Notes on Antibody Recognition of an ArsR Family Regulator

The target in these notes was an ArsR family transcriptional regulator from Halobacteriales. The chemical problem lay in its surface, where a helix lined with acidic side chains sat beside a flexible, mostly polar loop. Acids in water are well solvated, so a binder has to repay the cost of covering them, usually with positive charge or hydrogen bonds. The loop offered little grease and many exposed backbone groups. The binder was an antibody Fv, with a heavy chain (HC) and a light chain (LC). The structures and binding outcomes in these notes were all computed, and none was measured.

Target sequence: MVELDDVHEQILDLLHDGRATQAMMSDELNYSSQHIYTNMKVLLAADYVEKVHETSALYELKHDPRTSDSND

Starting HC and LC sequences: VH: QVQLQQSGPELVRPGVSVKISCKGSGYTSNFHYLHWVKQSHAKSLEWIGVFFLLNGKTNYNQKFKGRATMTVDKSSSTAYMELARLTSEDSAIYYCARVRIIYSRGKYEYYWGQGTSVTVSS VL: DIVLTQSPASLAVSLGQRATISCRASESVKKRRYSYMNWFQQKPGQPPKLLISAASNLASGVPARFIGSGSGTDFSLNIHPVEEDDTAMYFCQQSYKYPWTFGGGTKLEIK

Computed backbone of the complex, before any changes:
């Protein structure tokens, strides 16, 4: 499992409320576009988030690893 | 806002099943955890389990596993908890609760149903 | 399972004074920067109502006179000043791991 830090948790929390672009994430979470871009690559590679469509700039939550029970 | 309405009181004999409903307004399939909780003797609270609305996964307290079944009907915005092979020890108030967790801030939001009284008598 | 031990089982407090309720967990409920201990108030005939999440986070609409503190295994709920409306049962609850568990409850009465 990917080790999540603060920016990852904030992105995942934001996507629980709906789809967002990276620009919306940058504005809402008050991070630079570069910082969002870098950390979104981590979440995309882990298959926790995905694009709504292949060509869209819109992302949504696919799987939240924080909701899994660690002791089952 | 999320409002939860549970089905009415049940009086049943030992050995049968009961199915409790929990109807919400404004349900979406993706963003909340639906919990069921038992309260016996007006004070003792026990967690029955959770239904993950995002993906339909469940986690049951081992004490209830094999007897409790949690389901959701998205078309009617209604969740169900069925408890089988009832005994007098199952007499309790049963609650549903929708829980939203904001992990980055350690913040929780709970929306409870009003409770369903189940009485098991011989 | 994580066992939560509340004390006292009942408490009578004069109006305007301080009520203190303790909760001890059988193992740490801390993950990263949060301890996953929550506090609920329950009045007769009503479902529980969240007061405090993650040890010290005040829930929406809850008065600031409810103060949660503690970390790891030892937690407290302080109510100061106590008001007549505070007569209720109080429960701690851990959300650190499944199964979620509750303390045995504390009955608060106003003298």
């Amino acid at each position: 499992m990917v080790e999540l830090d603060d920016v990852h948790e904030q992105i995942l929390d934001l996507l629980h409320d709906g789809r967002a672009t990276q620009a919306m994430m940058s504005d809402e979470l008050n991070y630079s576009s570069q910082h969002i871009y870098t950390n979104m690559k981590v979440l995309l590679a882990a298959d926790y988030v995905e694009k709504v469509h292949e060509t869209s700039a819109l992302y949504e939550l696919k799987h939240d690893p924080r909701t899994s029970d660690s002791n089952d | 806002q999320v409002q939860l309405q549970q089905s009415g009181p049940e009086l049943v004999r030992p050995g049968v099943s009961v199915k409790i409903s929990c109807k919400g307004s404004g349900y979406t399939s993706n963003f909340h955890y639906l919990h069921w909780v038992k309260q016996s003797h007006a004070k003792s609270l026990e967690w029955i389990g959770v239904f993950f609305l995002l993906n339909g996964k469940t986690n049951y307290n081992q004490k209830f596993k094999g007897r409790a079944t949690m389901t959701v009907d998205k078309s009617s915005s209604t969740a169900y908890m069925e408890l089988a092979r009832l005994t007098s020890e199952d007499s309790a108030i049963y609650y549903c609760a929708r829980v939203r967790i904001i992990y980055s801030r350690g913040k929780y939001e709970y929306y409870w149903g009003q409770g369903t009284s189940v009485t098991v008598s011989s | 399972d994580i066992v939560l031990t509340q004390s006292p089982a009942s408490l009578a407090v004069s109006l305007g004074q301080r009520a203190t309720i303790s909760c001890r967990a059988s193992e740490s409920v801390k993950k990263r920067r949060y301890s996953y201990m929550n506090w609920f108030q329950q009045k007769p005939g009503q479902p529980p109502k969240l007061l405090i999440s993650a040890a010290s986070n005040l829930a929406s609409g809850v008065p600031a006179r409810f103060i949660g503190s503690g970390s790891g295994t030892d937690f407290s709920l302080n109510i100061h000043p106590v008001e007549e409306d505070d007569t209720a049962m109080y429960f701690c609850q851990q959300s650190y791991k499944y199964p979620w568990t509750f303390g045995g409850g504390t009955k608060l009465e106003i003298k």

Residues were numbered sequentially along each chain as shown, not by an antibody scheme. On the target, the helix contributed D6, E9, Q10, D13, H16 and D17, and the loop ran from D64 to S70. In the starting model, HC R100 formed a salt bridge with target D17, and LC R32 and R33 did the same with target D6. Each trial changed the current lead, which at first was the starting design.

Trial 1 was HC S104E. S104 sat in CDR-H3, against target E9 and Q10, and hydrogen-bonded to D13 through both its backbone and its side chain. The binding call for S104E against the target was a predicted loss, and the current lead stayed as it was. The model gave no trustworthy placement for E104, so its contacts could not be read. A likely reason is that a larger, negatively charged side chain was poorly suited to a spot beside E9 and D13.

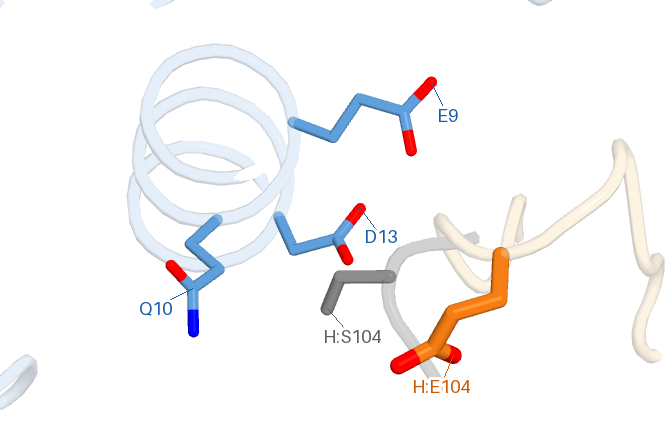
HC S104E, with the old side chain in gray, the new one in orange and target residues E9, Q10 and D13 in blue. In every panel, a dashed line is a polar contact in that particular model; the text goes by what most predictions agree on, which may be fewer bonds.

Trial 2 was HC I101V, also in CDR-H3. I101 made only a glancing contact with target D13. Introducing I101V gave a predicted decline in binding, and the lead was kept. V101 had no reliable modelled position. Valine is a slightly smaller greasy side chain than isoleucine, but the contacts did not explain why that mattered.

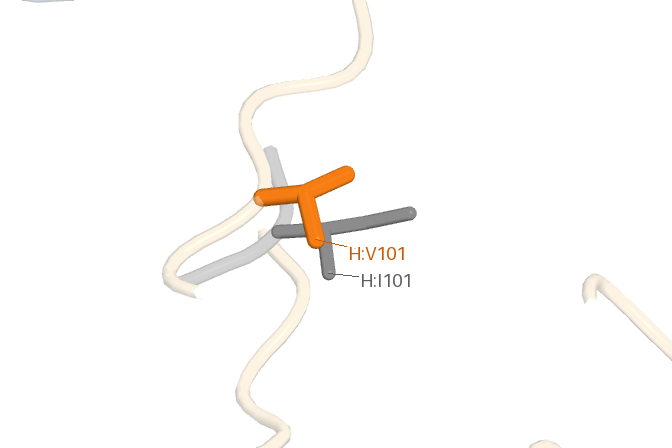
HC I101V, with no target residue close enough to be drawn.

Trial 3 returned to the same serine with HC S104R, replacing the contacts with target E9, Q10 and D13 described above. Here's my read on S104R: probably a loss in affinity, by the prediction, so the lead did not change. The arginine could not be placed with confidence. Its positive charge should have suited the acids nearby, so charge alone cannot account for both failures at this position. Size is the simpler inference, since glutamate and arginine are both much larger than serine.

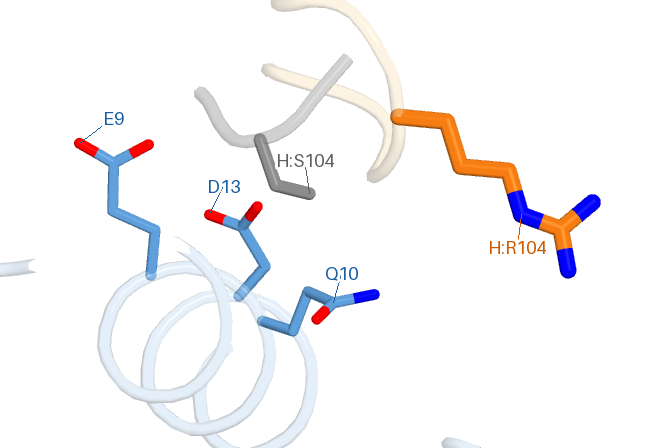
HC S104R laid onto the earlier design's pose, with target residues E9, Q10 and D13.

Trial 4 was LC Y98R, in CDR-L3. Y98 lightly touched target T67 and D69. Now, when it came to Y98R, predicted binding to the target got worse, and the substitution was dropped. The model did not settle on a dependable pose for R98. A positive charge near D69 looks attractive on paper, but it did not make up for whatever the tyrosine supplied, perhaps its aromatic surface.

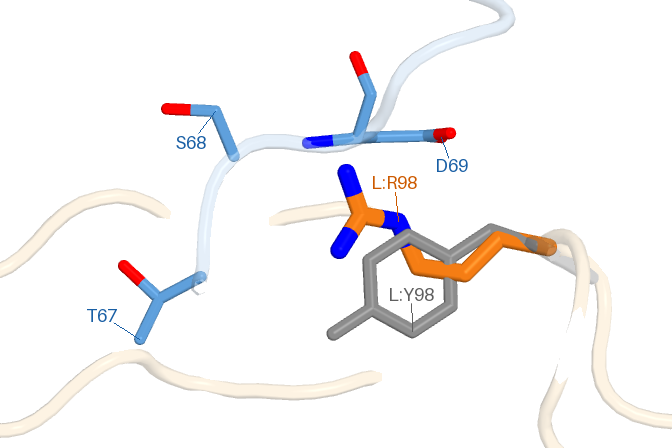
LC Y98R laid onto the earlier design's pose, with target residues T67, S68 and D69.

Trial 5 was HC L34M, in CDR-H1. L34 had no steady contact with the target. The binding call for L34M was a predicted gain, and the variant became the current lead. M34 made no steady contact either, but the whole pose shifted. HC K57 now formed a salt bridge with target D69, while LC S95, through its backbone, and LC W100 each hydrogen-bonded to target S68. These new polar contacts may explain the gain, though how a swap between two greasy side chains led to them was not clear.

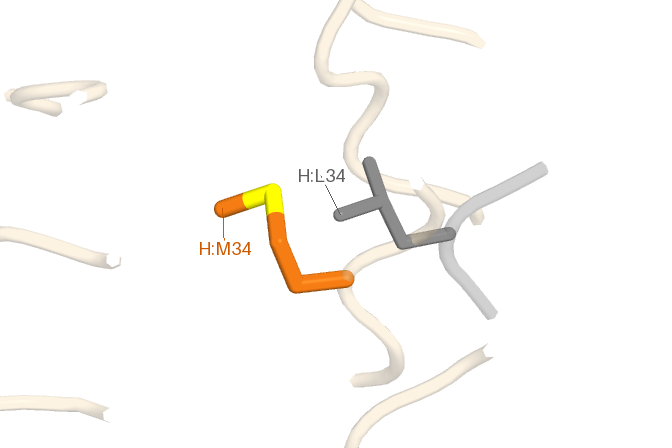
HC L34M, with no target residue close enough to be drawn.

Trial 6 was LC Y36R, in CDR-L1, made on the L34M lead. Y36 had no steady contact with the target. Introducing Y36R gave a large predicted improvement in binding, and it was carried forward. R36 hydrogen-bonded to the backbone of target R66. Nearby, LC K31 gained hydrogen bonds to the backbone of T67 and S70, and LC R32 came to rest against P65 while giving up a salt bridge with E9. The likely reason is that a long, polar side chain could use the loop's exposed backbone, where the tyrosine had made no steady contact.

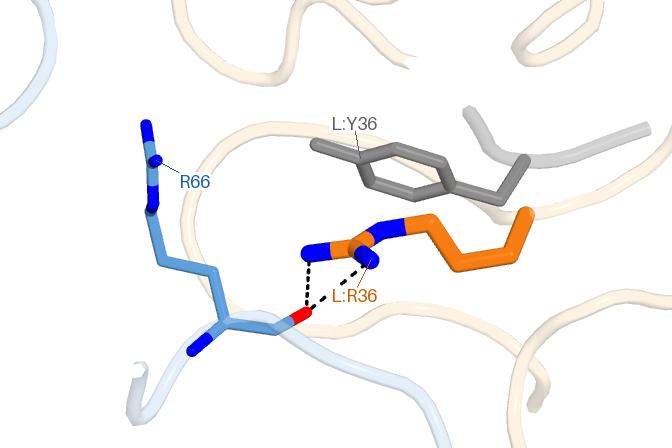
LC Y36R, with target residue R66.

Trial 7 was HC Y33T, in CDR-H1. In the current lead, Y33 lay against target H16. Here's my read on Y33T: probably a large loss in affinity, as predicted, so the lead stood. T33 had no steady contact, and the pose shifted. HC F31 moved in against H16 and L61, and LC R32 gained a hydrogen bond to the backbone of L4. Against that, the salt bridge from HC K57 to D69 was gone, as were R32's contacts with V2 and P65. Threonine has no aromatic ring to offer the histidine, which probably contributed.

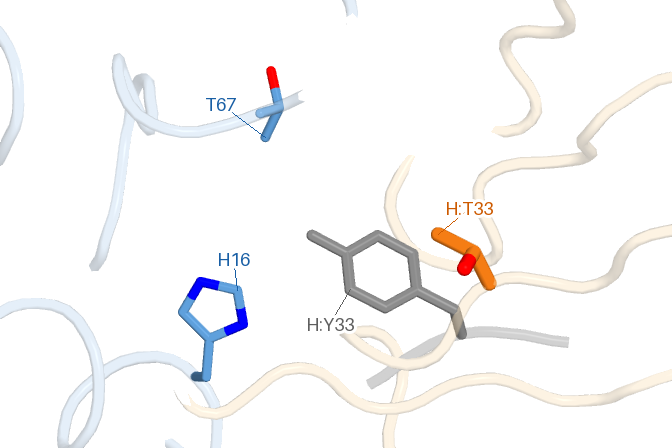
HC Y33T, with target residues H16 and T67.

Trial 8 was HC F52Y, in CDR-H2. F52 only grazed target H16 and L61. Now, when it came to F52Y, predicted binding got better, and the variant became the current lead. Y52 formed a hydrogen bond with H16. The ring was retained and a hydroxyl added, so the new bond is the likely source of the gain.

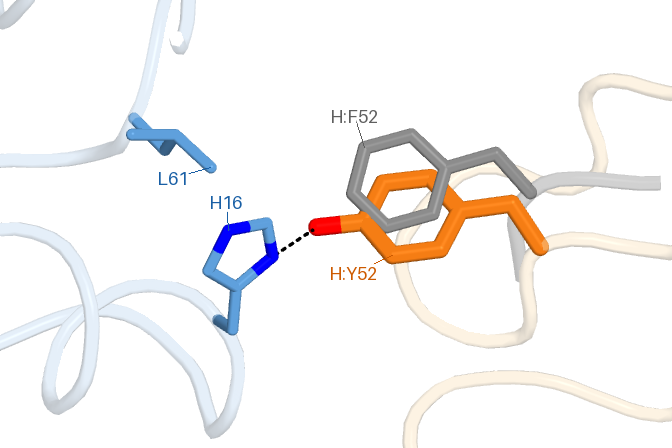
HC F52Y, with target residues H16 and L61.

Trial 9 was LC S95R, in CDR-L3. S95 used its backbone to hydrogen-bond to target S68. The binding call for S95R was a large predicted loss, and the lead was unchanged. No believable pose emerged for R95. A long, charged side chain may simply have been too bulky where a small one had allowed the backbone to approach S68.

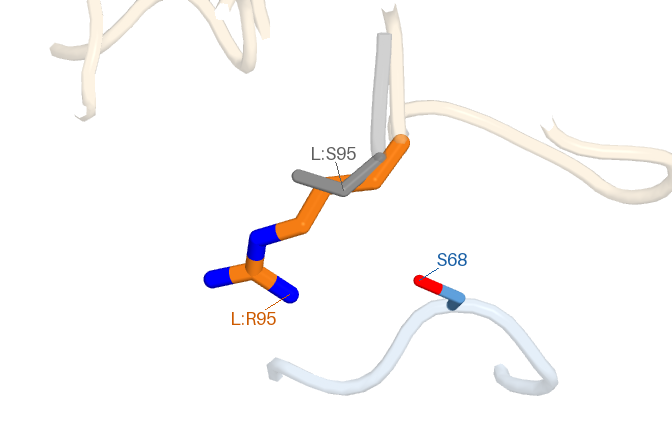
LC S95R laid onto the earlier design's pose, with target residue S68.

Trial 10 was HC I101F, at the CDR-H3 position seen in trial 2. In the current lead, I101 had no steady contact with the target. Introducing I101F gave a steep predicted decline in binding, and it was not kept. F101 had no reliable position in the model. With the smaller valine and the larger phenylalanine both predicted to be worse, isoleucine's size may have been important here, but no contact showed why.

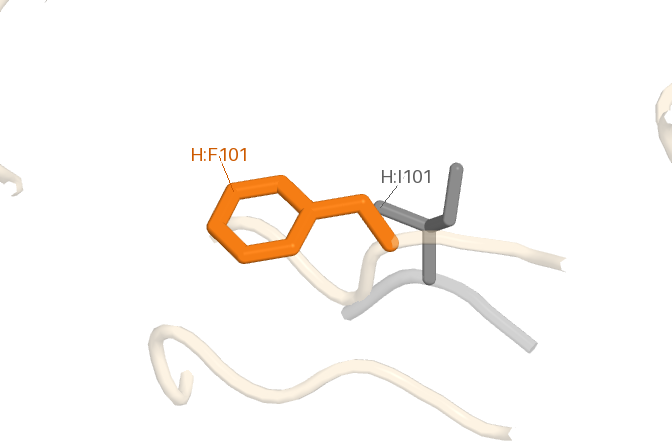
HC I101F, with no target residue close enough to be drawn.

Trial 11 was HC S104P. In the current lead, S104 still rested on target E9 and hydrogen-bonded to D13 through backbone and side chain. Here's my read on S104P: probably a large loss in affinity, again by prediction, and the lead held. P104 could not be placed confidently. Proline's ring restricts the backbone, which may have disturbed the backbone bond to D13.

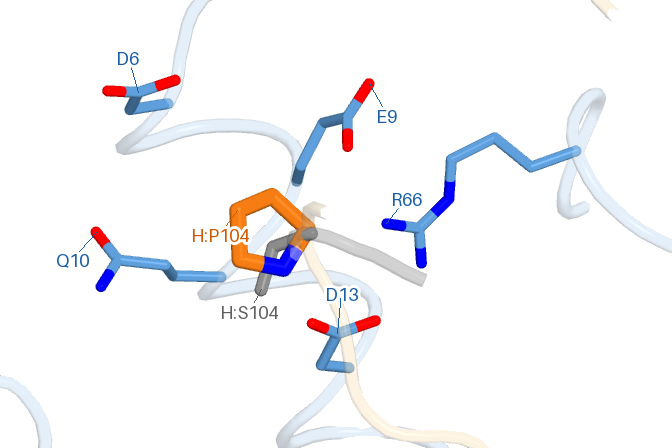
HC S104P laid onto the earlier design's pose, with target residues D6, E9, Q10, D13 and R66.

Trial 12 was HC N30R, in CDR-H1. N30 brushed against target D17. Now, when it came to N30R, predicted binding stayed about where it was, and the substitution was not carried forward. R30 did settle against D17, but no salt bridge appeared in the model. Opposite charges close together were evidently not enough to promise a gain.

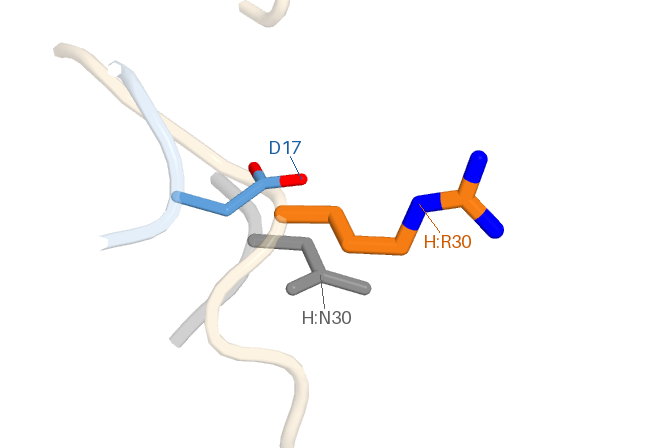
HC N30R, with target residue D17.

Trial 13 was LC Y96F, in CDR-L3. Y96 made slight contact with target S68. The binding call for Y96F was essentially no predicted change, so the lead remained. F96 touched S68 just as lightly. The hydroxyl lost in this swap probably did little for binding.

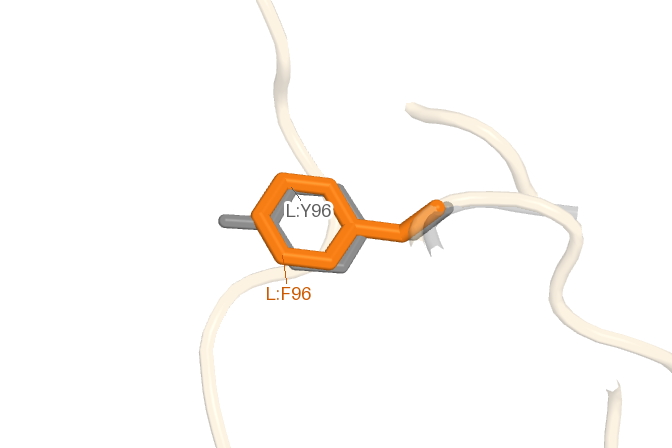
LC Y96F, with no target residue close enough to be drawn.

Trial 14 was HC N59D, in CDR-H2. N59 lightly touched target D69. Introducing N59D gave a large predicted decline in binding, and the lead was retained. D59 kept no steady contact, and the pose shifted. LC K31 lost its hydrogen bond to the backbone of S70, and LC R32 lost its contacts with M1 and V2. Repulsion between the new aspartate and D69 is a likely cause.

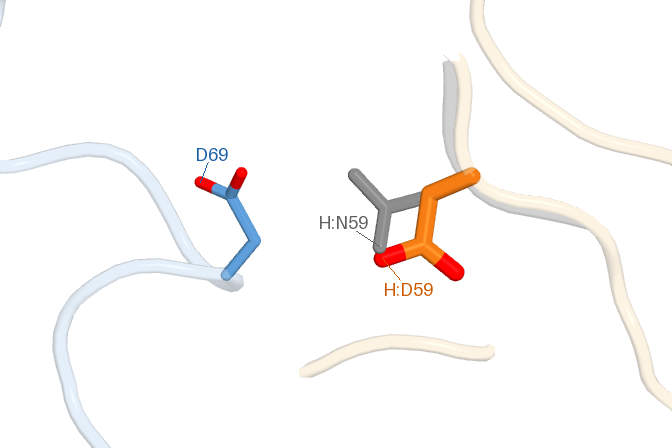
HC N59D, with the old binder laid onto the new pose and target residue D69.

Trial 15 was HC S104A, replacing the serine that touched target E9 and hydrogen-bonded to D13 through backbone and side chain. Here's my read on S104A: probably no real difference, according to the prediction, so the lead was not replaced. A104 kept the contact with E9 and the backbone hydrogen bond to D13, losing only the side-chain bond. That suggests the serine hydroxyl added little, while a small residue that preserved the backbone bond was enough.

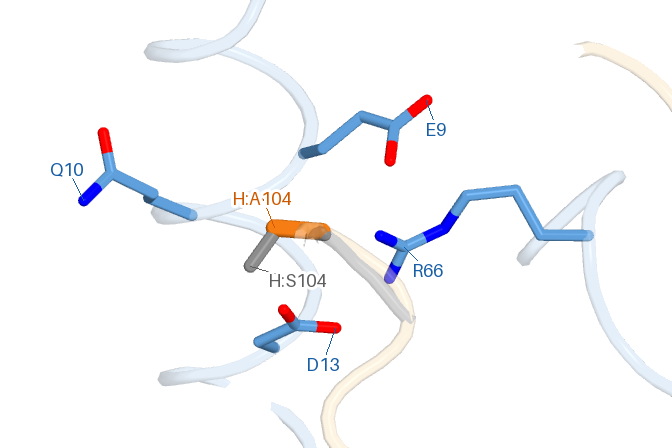
HC S104A, with target residues E9, Q10, D13 and R66.

Trial 16 was LC R33L, in CDR-L1. R33 formed salt bridges with target D6 and E9. Now, when it came to R33L, predicted binding got much worse, and the lead was kept. L33 had only a faint contact with E9. LC R32 moved onto R66 and gave up M1 and P65. Leucine cannot pair with acids, so the lost salt bridges are the probable reason.

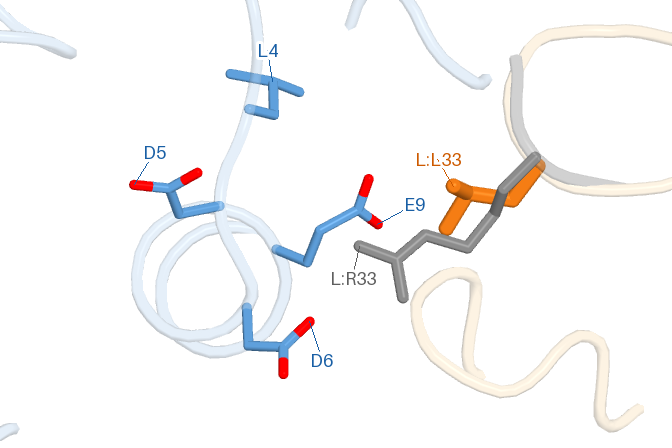
LC R33L, with target residues L4, D5, D6 and E9.

Trial 17 was HC S29A, in CDR-H1. S29 had no steady contact with the target. The binding call for S29A was no real predicted change, and the lead stayed in place. A29 made no steady contact either, which fits a position with little direct part in the interface.

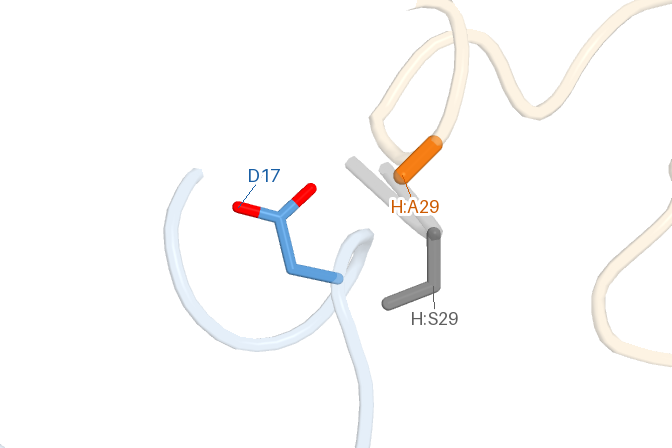
HC S29A, with target residue D17.

The overall best design was therefore the lead from trial 8, which carried HC L34M/F52Y and LC Y36R. It was predicted to bind far better than the starting design, and its interface was modelled with confidence.

Final HC and LC sequences: VH: QVQLQQSGPELVRPGVSVKISCKGSGYTSNFHYMHWVKQSHAKSLEWIGVFYLLNGKTNYNQKFKGRATMTVDKSSSTAYMELARLTSEDSAIYYCARVRIIYSRGKYEYYWGQGTSVTVSS VL: DIVLTQSPASLAVSLGQRATISCRASESVKKRRYSRMNWFQQKPGQPPKLLISAASNLASGVPARFIGSGSGTDFSLNIHPVEEDDTAMYFCQQSYKYPWTFGGGTKLEIK

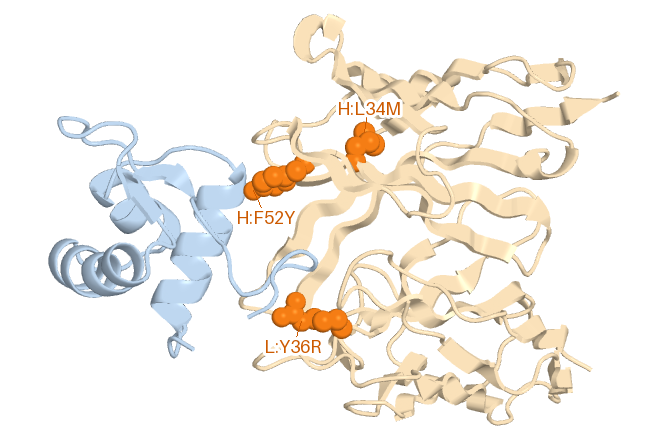
The whole final complex, with the target in pale blue, the binder in pale orange and the side chains that differ from the start shown as orange spheres.

What did this target want from a binder? On the acidic helix, the predictions favored positive charge where it could form real salt bridges. LC R33 did this with D6 and E9, and losing it was costly. HC R100 paired with D17 in the final model, though it was never varied. The trials at HC N30 and LC Y98 warned that an arginine placed near an acid is not a gain by itself.

Around H16, the predictions favored aromatic side chains: tyrosine over threonine at HC 33, and tyrosine over phenylalanine at HC 52, where the hydroxyl found a partner. At HC 104 they favored a small residue, serine or alanine, that left the backbone bond to D13 intact; glutamate, arginine and proline were all predicted to be worse. At HC 101, isoleucine was favored over both valine and phenylalanine, for reasons the contacts did not reveal.

Along the loop, the predictions favored polar side chains long enough to reach its backbone, as LC R36 did at R66, with LC K31 doing likewise at T67 and S70 in the final model. They also favored a small residue at LC 95, beside S68, and tyrosine over arginine at LC 98. HC K57 paired with D69 in the final model, and a new acid at HC 59, near that same aspartate, was best avoided. Methionine was favored at HC 34, though its benefit seemed indirect. HC 29, HC 30 and LC 96 tolerated the substitutions tried there, with no predicted advantage.